# Substitutions in a minibinder against citrate lyase ACP

The target is the acyl carrier protein (ACP) of citrate lyase from *Peptoniphilus grossensis*. Its binding site is largely helical, with aromatic and aliphatic side chains set among charged ones.

Target sequence: MTIKDVKKGDIHIQIESENENTTVELTSPSKLQFGEQIENLIKETVKKCTDKNYNIIAIDNGAYDYIIKSRVEYAVFEHEGISDIDWRSLL

Starting binder, 86 residues: GPPPSAASAERDREAQQLMFEFISLARAFRKNDSPFDKKLLTEQFYEISRRLEEFAKNAGDPDLIEFLKEVIEELLEFFEEREEEQ

In silico complex, binder last:
């Protein structure tokens, strides 16, 4: 999967495996300018969602921060098999 | 009952992705950390509301429906207050 496979304004998040520390392998048209910020946002979002750490592949095509957070959170919940979500408490 | 179809499972995943997106935007809005100015925020709100109406019809979950109404109402009130201040 490459950047062109990701809709403009979106990010693809893939959880590879559990690890001792969360890692992010980022592909982004903005990697040189904003790569560290994007990687940190992904790591922070994982930390808020779960006590686990994951190796993460991220393919960004210009996503806003709120989209990045949403895609990471969804990916973590899906990976951990959490399907009965209390949206009120999540907000 | 019959097992869920592949189309139904895909629609359920799409609904969850949209709910996370809605939650994330609502959080950003509450923190005044939205990437949108007032006009674009209004446009995003209406687009998300339209998509959520479709999910509410399919979900048949009264607690979810009530939650969506509460959040939408909060966003509308904030918009009204900001418009009056300007």
């Amino acid at each position: 999967m490459t950047i062109k496979d990701v809709k403009k304004g979106d990010i693809h998040i893939q959880i590879e495996s559990e690890n001792e520390n969360t890692t992010v392998e980022l592909t982004s048209p903005s990697k040189l300018q904003f790569g560290e910020q994007i990687e940190n946002l992904i790591k922070e979002t994982v930390k808020k969602c779960t006590d686990k750490n994951y190796n993460i592949i991220a393919i960004d095509n210009g996503a806003y921060d709120y989209i990045i957070k949403s895609r990471v959170e969804y990916a973590v919940f899906e990976h951990e098999g959490i399907s009965d979500i209390d949206w009120r408490s999540l907000l | 009952g019959p097992p869920p179809s592949a189309a139904s499972a895909e629609r359920d995943r799409e609904a969850q992705q949209l709910m996370f997106e809605f939650i994330s935007l609502a959080r950003a809005f509450r923190k005044n950390d939205s990437p949108f100015d007032k006009k674009l925020l209004t446009e995003q709100f209406y687009e998300i509301s339209r998509r959520l109406e479709e999910f509410a019809k399919n979900a048949g979950d009264p607690d979810l429906i009530e939650f969506l109404k509460e959040v939408i109402e909060e966003l509308l009130e904030f918009f009204e207050e900001r418009e009056e201040e300007q």

The site runs from target Tyr66 to Leu91. The binder's first helix supplies most contacts, with Phe20 lying against target Ser70, Glu73, Tyr74, Phe77, Ile85, Trp87 and Leu90. All structures and effects here come from computational prediction, not measurement. Each step alters the parent, the best design so far, and substitutions always refer to the binder.

## Step 1: R13K, I23L, R27H, A28Q

In the first helix, Ile23 rests on target Trp87 and Leu91, while Arg27 pairs with target Glu73 and hydrogen-bonds to the Leu90 backbone. Arg13 and Ala28 make little or no contact. The variant is expected to be a much weaker binder. It has no reliable modelled placement, so the cause is uncertain, though histidine is probably too short and weakly charged to replace arginine.

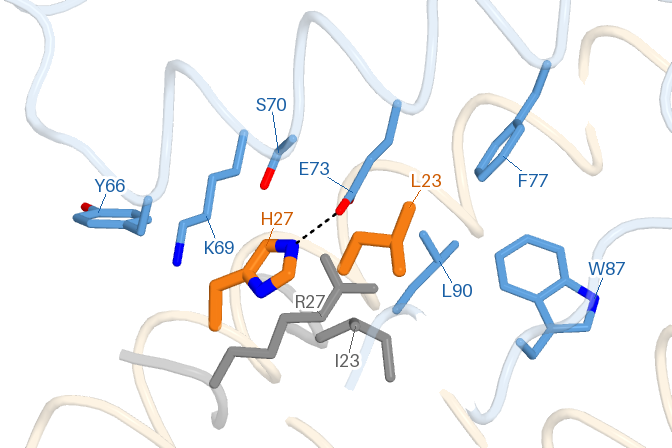
I23L and R27H near target Glu73, Trp87 and Leu90, with old side chains gray, new ones orange and target residues blue. Throughout, dashed lines are the polar contacts of just the one model drawn; some don't hold up in repeat predictions, and the text doesn't count them.

## Step 2: Q16E, F20L, I23L, E70D

Besides Phe20 and Ile23, this step alters Gln16, which touches target Tyr74, and third-helix Glu70, which pairs with target Arg88. The set is computed to be highly unfavorable, and no dependable complex emerges. Leucine may underfill the space around Phe20, and aspartate shortens the reach toward Arg88.

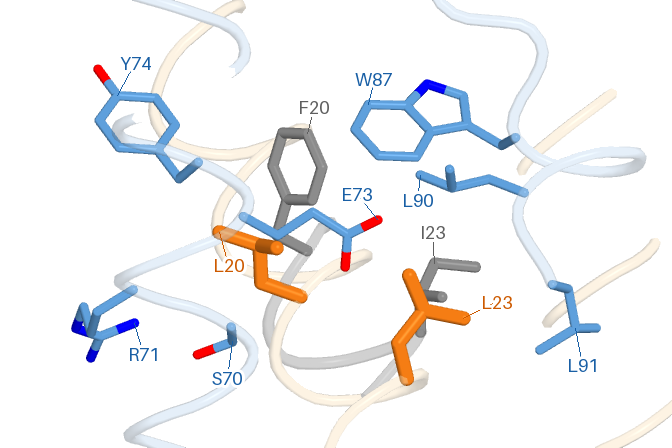
F20L and I23L laid onto the parent's pose, near target Tyr74, Trp87 and Leu91.

## Step 3: Q16R, Q17F, S24E, F36L

Both glutamines touch target Tyr74. Ser24 contacts target Tyr66 and Ser70, hydrogen-bonding to the Tyr66 backbone, and second-helix Phe36 meets target Tyr64. A stronger binder is expected, and it becomes the parent.

Arg16 forms a salt bridge with target Glu78 and lies along Ser83, Ile85 and Trp87. Phe17 covers target Arg71 and Tyr74. Glu24 loses the backbone bond but extends to target Lys69 and, despite the like charge, Glu73. Leu36 loses contact. Broader coverage by the first helix plausibly explains the gain, though no substitution is isolated.

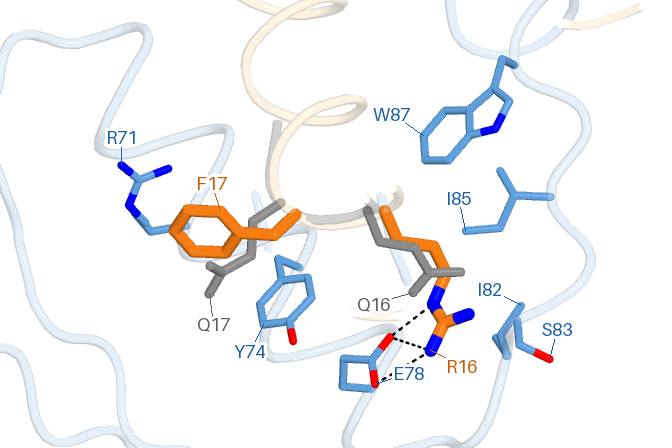
Q16R and Q17F beside target Arg71, Tyr74, Glu78 and Trp87.

## Step 4: R13H, M19Q, K31I, E66R

Met19 lies against target Trp87, Arg13 grazes target Tyr74 and Glu78, and Lys31 sits near the like-charged target Lys69. Binder Glu66 makes no steady contact. Together the changes are computed to be strongly unfavorable. His13 gains a hydrogen bond to Tyr74 and Gln19 still meets Trp87, so the contacts offer little explanation; a polar amide may suit the indole ring less than methionine does.

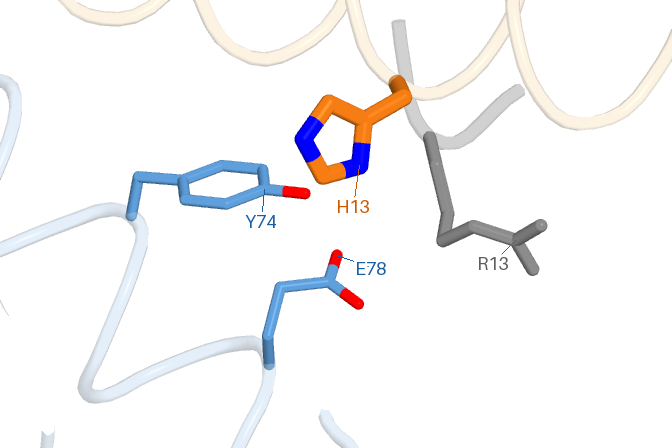
R13H beside target Tyr74 and Glu78.

## Step 5: R16A, E21Q, L40F, Q44E

Arg16 and Glu21 form salt bridges with target Glu78 and Arg71, respectively. In the second helix, Leu40 brushes target Tyr64 and Gln44 touches target Tyr66. This variant is expected to be a weaker binder. Both bridges disappear, although Gln21 hydrogen-bonds to Arg71 and Ala16 touches target Tyr74 and Trp87. Closer contact from Phe40 and a Glu44 hydrogen bond to Tyr66 apparently fail to compensate.

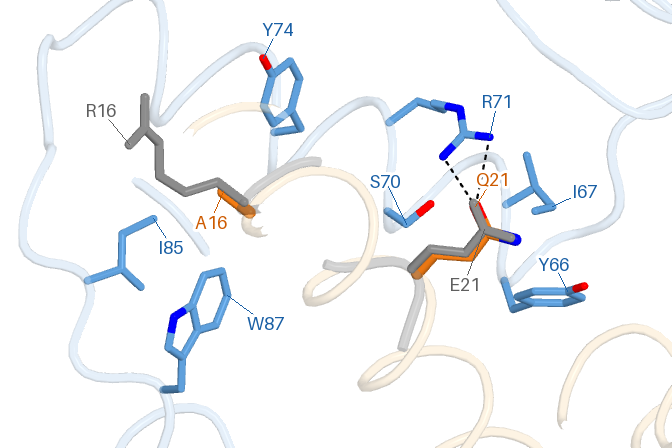
E21Q and R16A near target Arg71, Tyr74 and Trp87.

## Step 6: A6P, R16M, R27K, Q44E

Arg16 and Arg27 pair with target Glu78 and Glu73, Gln44 touches target Tyr66, and Ala6 is outside the interface. The computed effect is about neutral, and the parent stays. Both salt bridges are lost, but Met16 spreads over target Tyr74, Phe77, Ile85 and Trp87, and Lys27 reaches target Leu91. Nonpolar contact may offset the missing charge pairs.

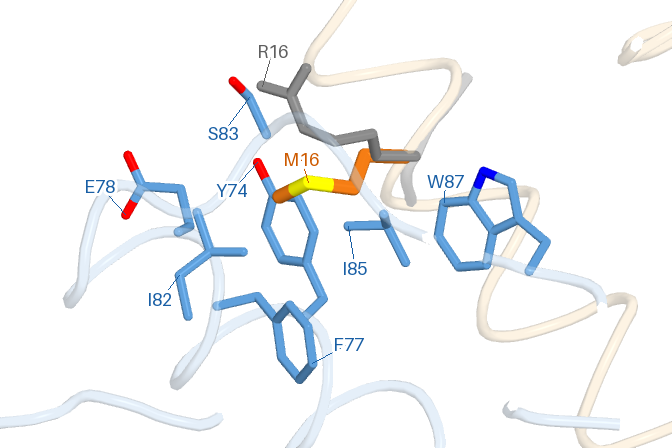
R16M among target Tyr74, Phe77, Glu78, Ile85 and Trp87.

## Step 7: R16Q, F17M, E24R, Q44E

Arg16 and Gln44 change again, along with Phe17, on target Arg71 and Tyr74, and Glu24, beside target Lys69 and Glu73. A far weaker binder is expected. Gln16 lacks the salt bridge, Met17 retains only Tyr74, and Glu44 loses contact. Arg24 approaches target Arg71, where repulsion may add to the cost.

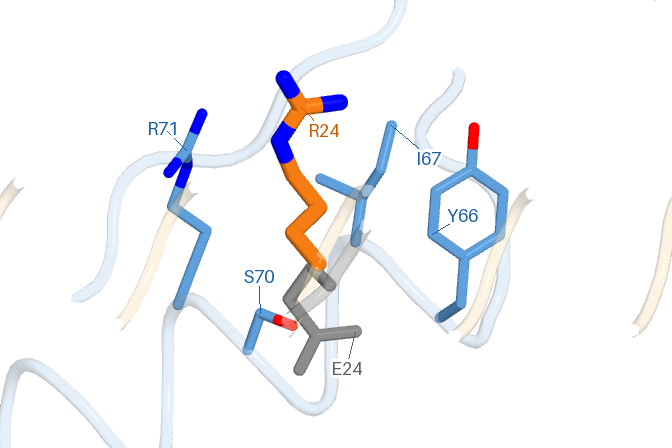
E24R near target Tyr66, Ser70 and Arg71, with the old binder laid onto the new pose.

## Step 8: F20Y, I23Q, L40I, L41W

Phe20 occupies the center of the site and Ile23 meets target Leu91, while Leu40 and Leu41 skim target Tyr64 and Tyr66. The combination is computed to be very unfavorable, leaving the binder's position uncertain. A hydroxyl and an amide are plausibly ill suited to this largely nonpolar patch.

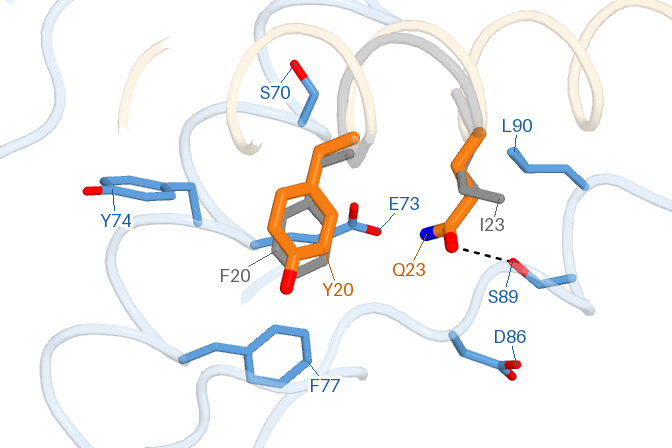
F20Y and I23Q near target Glu73, Phe77 and Leu90.

## Step 9: R13N, E24Y, L25E, A28V

Glu24 and Leu25 both lie against target Tyr66; Arg13 and Ala28 make only glancing contacts. The result is expected to be a much weaker binder, with no trustworthy model of the complex. Tyrosine may crowd position 24, while Glu25 puts charge where leucine covered a ring.

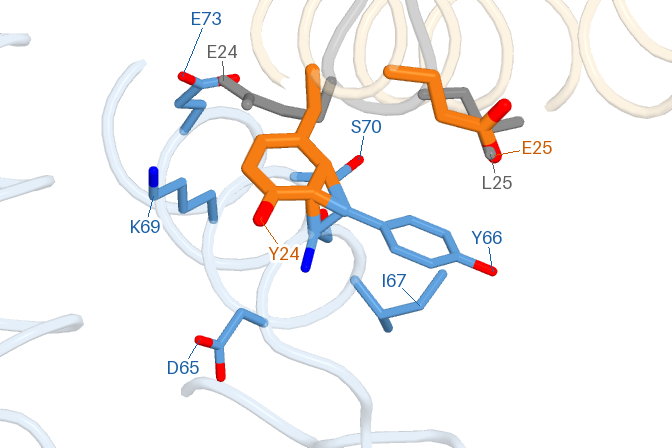
E24Y and L25E near target Tyr66, Lys69 and Glu73.

## Step 10: R16Q, F17Y, I48V, E66R

Arg16 pairs with target Glu78, and Phe17 covers target Arg71 and Tyr74. Binder Ile48 and Glu66 have no steady partners. Computed binding is essentially unchanged, so the parent is kept. Tyr17 preserves the ring's contacts, while Gln16 touches only Tyr74. The Glu78 bridge thus seems dispensable, which suggests that R16Q alone does not explain step 7.

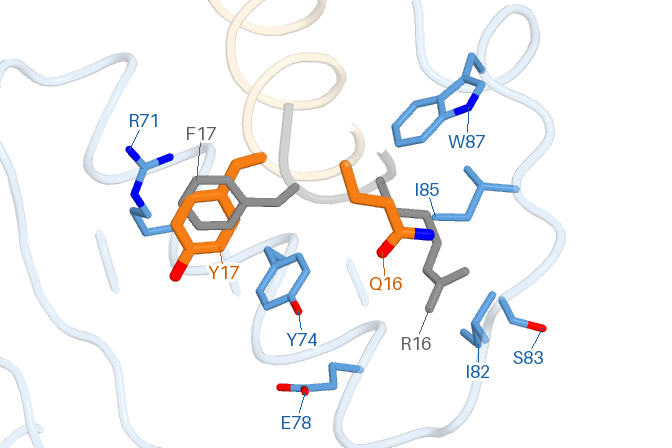
R16Q and F17Y near target Arg71, Tyr74 and Glu78.

## Step 11: K38D, G60R, I65L, E74A

These binder positions, in the second helix, a loop and the third helix, make no steady target contact. The variant is expected to be neither a stronger nor a weaker binder, and is not retained. The new side chains also stay clear of the target.

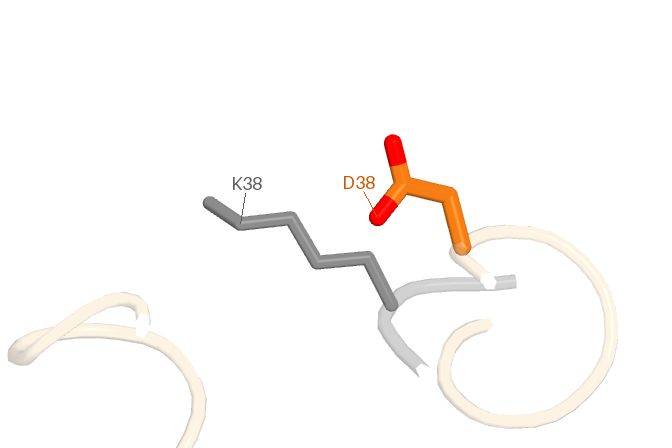
K38D, with no target residue close enough to draw.

## Step 12: D12A, K39E, F45L, S49G

Asp12 lies in the first helix and the others in the second, none steadily touching the target. The set is computed to be favorable and gives the new parent. The replacements make no steady contacts either, so the interface does not explain the gain. An indirect effect on the binder's helices is possible.

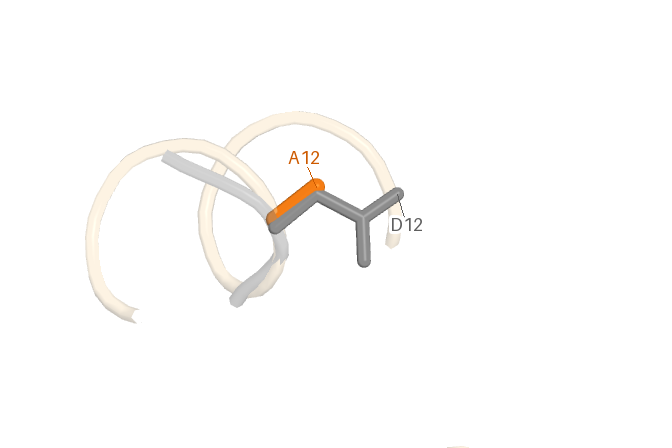
D12A, with no target residue close enough to draw.

## Step 13: R16H, F20M, A26S, F67V

Alongside Arg16 and the central Phe20, this step changes Ala26, which grazes target Leu91, and third-helix Phe67, which covers target Trp87, Arg88 and Leu91. The computed effect is sharply unfavorable. His16 forms no salt bridge, Met20 misses target Ile85, and Val67 keeps only Arg88. Removing both rings probably leaves the Trp87 region poorly covered.

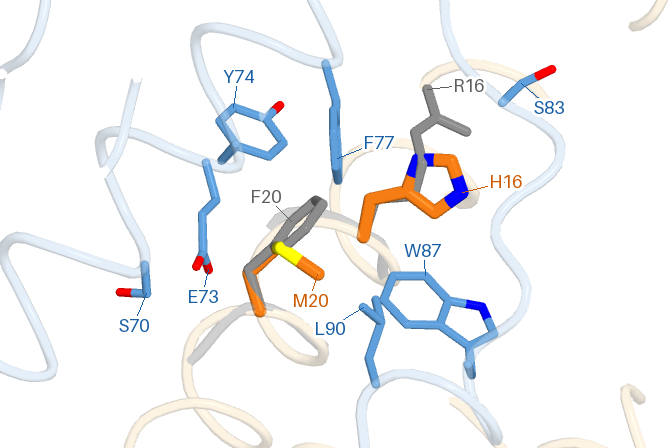
F20M and R16H near target Tyr74, Phe77 and Trp87.

## Step 14: F17Y, E21Y, E24K, A26P

Phe17 and Glu21 engage target Arg71, Glu24 adjoins target Lys69, and Ala26 sits within the first helix. The variant is expected to be a far weaker binder and cannot be placed reliably. Proline could disrupt the helix, and both acids facing basic target residues are gone.

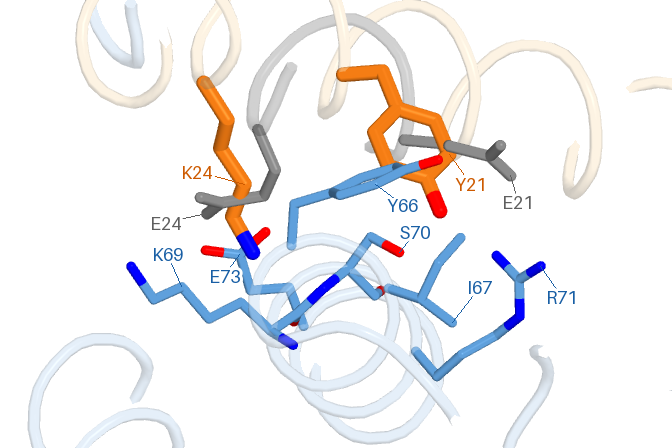
E21Y and E24K laid onto the parent's pose, near target Tyr66, Lys69 and Arg71.

## Step 15: F17Y, F20H, L25F, R30N

Phe17 and Phe20 flank target Tyr74, Leu25 touches target Tyr66, and Arg30 touches target Leu91. These changes are computed to be strongly unfavorable. Tyr17 and His20 gain hydrogen bonds to target Arg71 and Glu73, and Phe25 keeps Tyr66, but His20 loses target Ile85 and Asn30 loses Leu91. Since Tyr17 was tolerated in step 10, the polar ring at position 20 is a likelier cause.

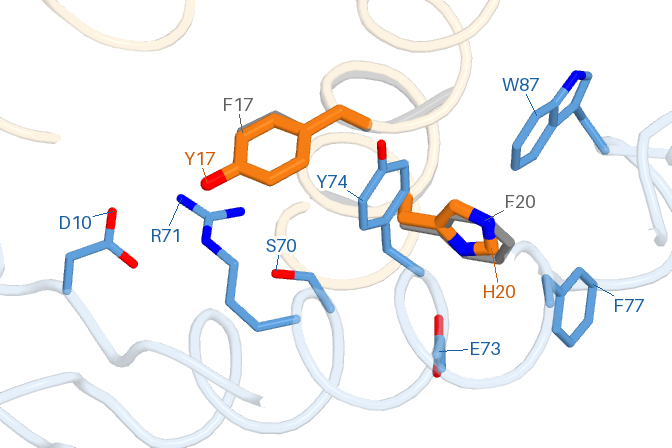
F20H and F17Y near target Arg71, Glu73, Tyr74 and Trp87.

## Step 16: R13F, I23M, R30F, E70Y

Ile23 rests on target Trp87 and Leu91, Arg30 on Leu91, and Glu70 pairs with target Arg88. Arg13 is peripheral. A much weaker binder is expected. Met23 trades Trp87 for target Leu90, Phe30 loses contact, Tyr70 forfeits the salt bridge, and Phe13 stays peripheral. These losses probably loosen this end of the interface.

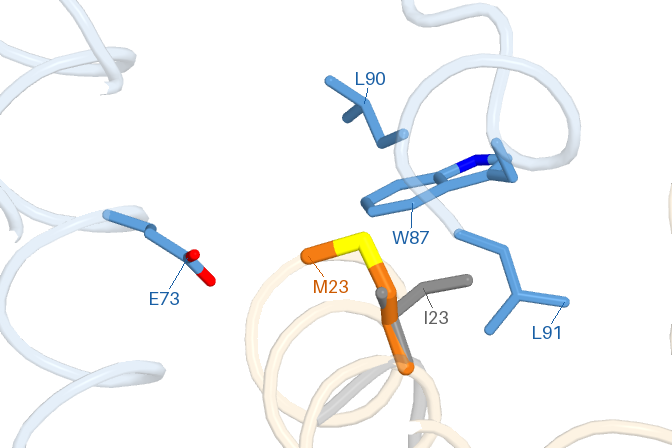
I23M near target Trp87, Leu90 and Leu91.

## The final design

The best design comes from step 12 and carries D12A, Q16R, Q17F, S24E, F36L, K39E, F45L and S49G. It is expected to be a much stronger binder than the starting design, and its interface is predicted with confidence.

Final sequence: GPPPSAASAERAREARFLMFEFIELARAFRKNDSPLDKELLTEQLYEIGRRLEEFAKNAGDPDLIEFLKEVIEELLEFFEEREEEQ

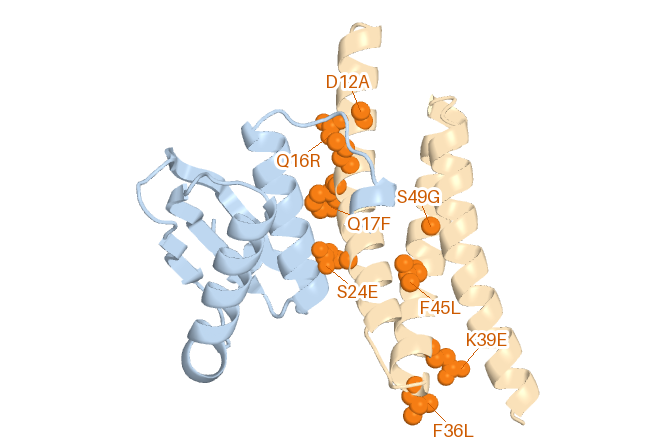
The final complex, with the target pale blue, the binder pale orange and the side chains that differ from the start as orange spheres.

## What the target asks of a binder

The predictions favor a nonpolar center: binder Phe20 among target Tyr74, Phe77, Ile85 and Trp87, supported by Met19, Ile23 and Phe67 around Trp87 and Leu91. Every variant altering these binder positions fares much worse, although always with other substitutions present.

Around that center, they favor an aromatic ring at binder position 17 against target Arg71 and Tyr74, glutamate at 21 for Arg71, at 24 beside Lys69 and at 70 for Arg88, and Leu25 on Tyr66. Binder Arg16 and Arg27 complement target Glu78 and Glu73, but neither bridge appears essential, and methionine or glutamine can serve at 16.

They argue against smaller or more polar residues in the center, basic or aromatic residues at binder position 24, and proline in the middle of the first helix. Added hydrogen bonds do not appear to make up for lost nonpolar contact.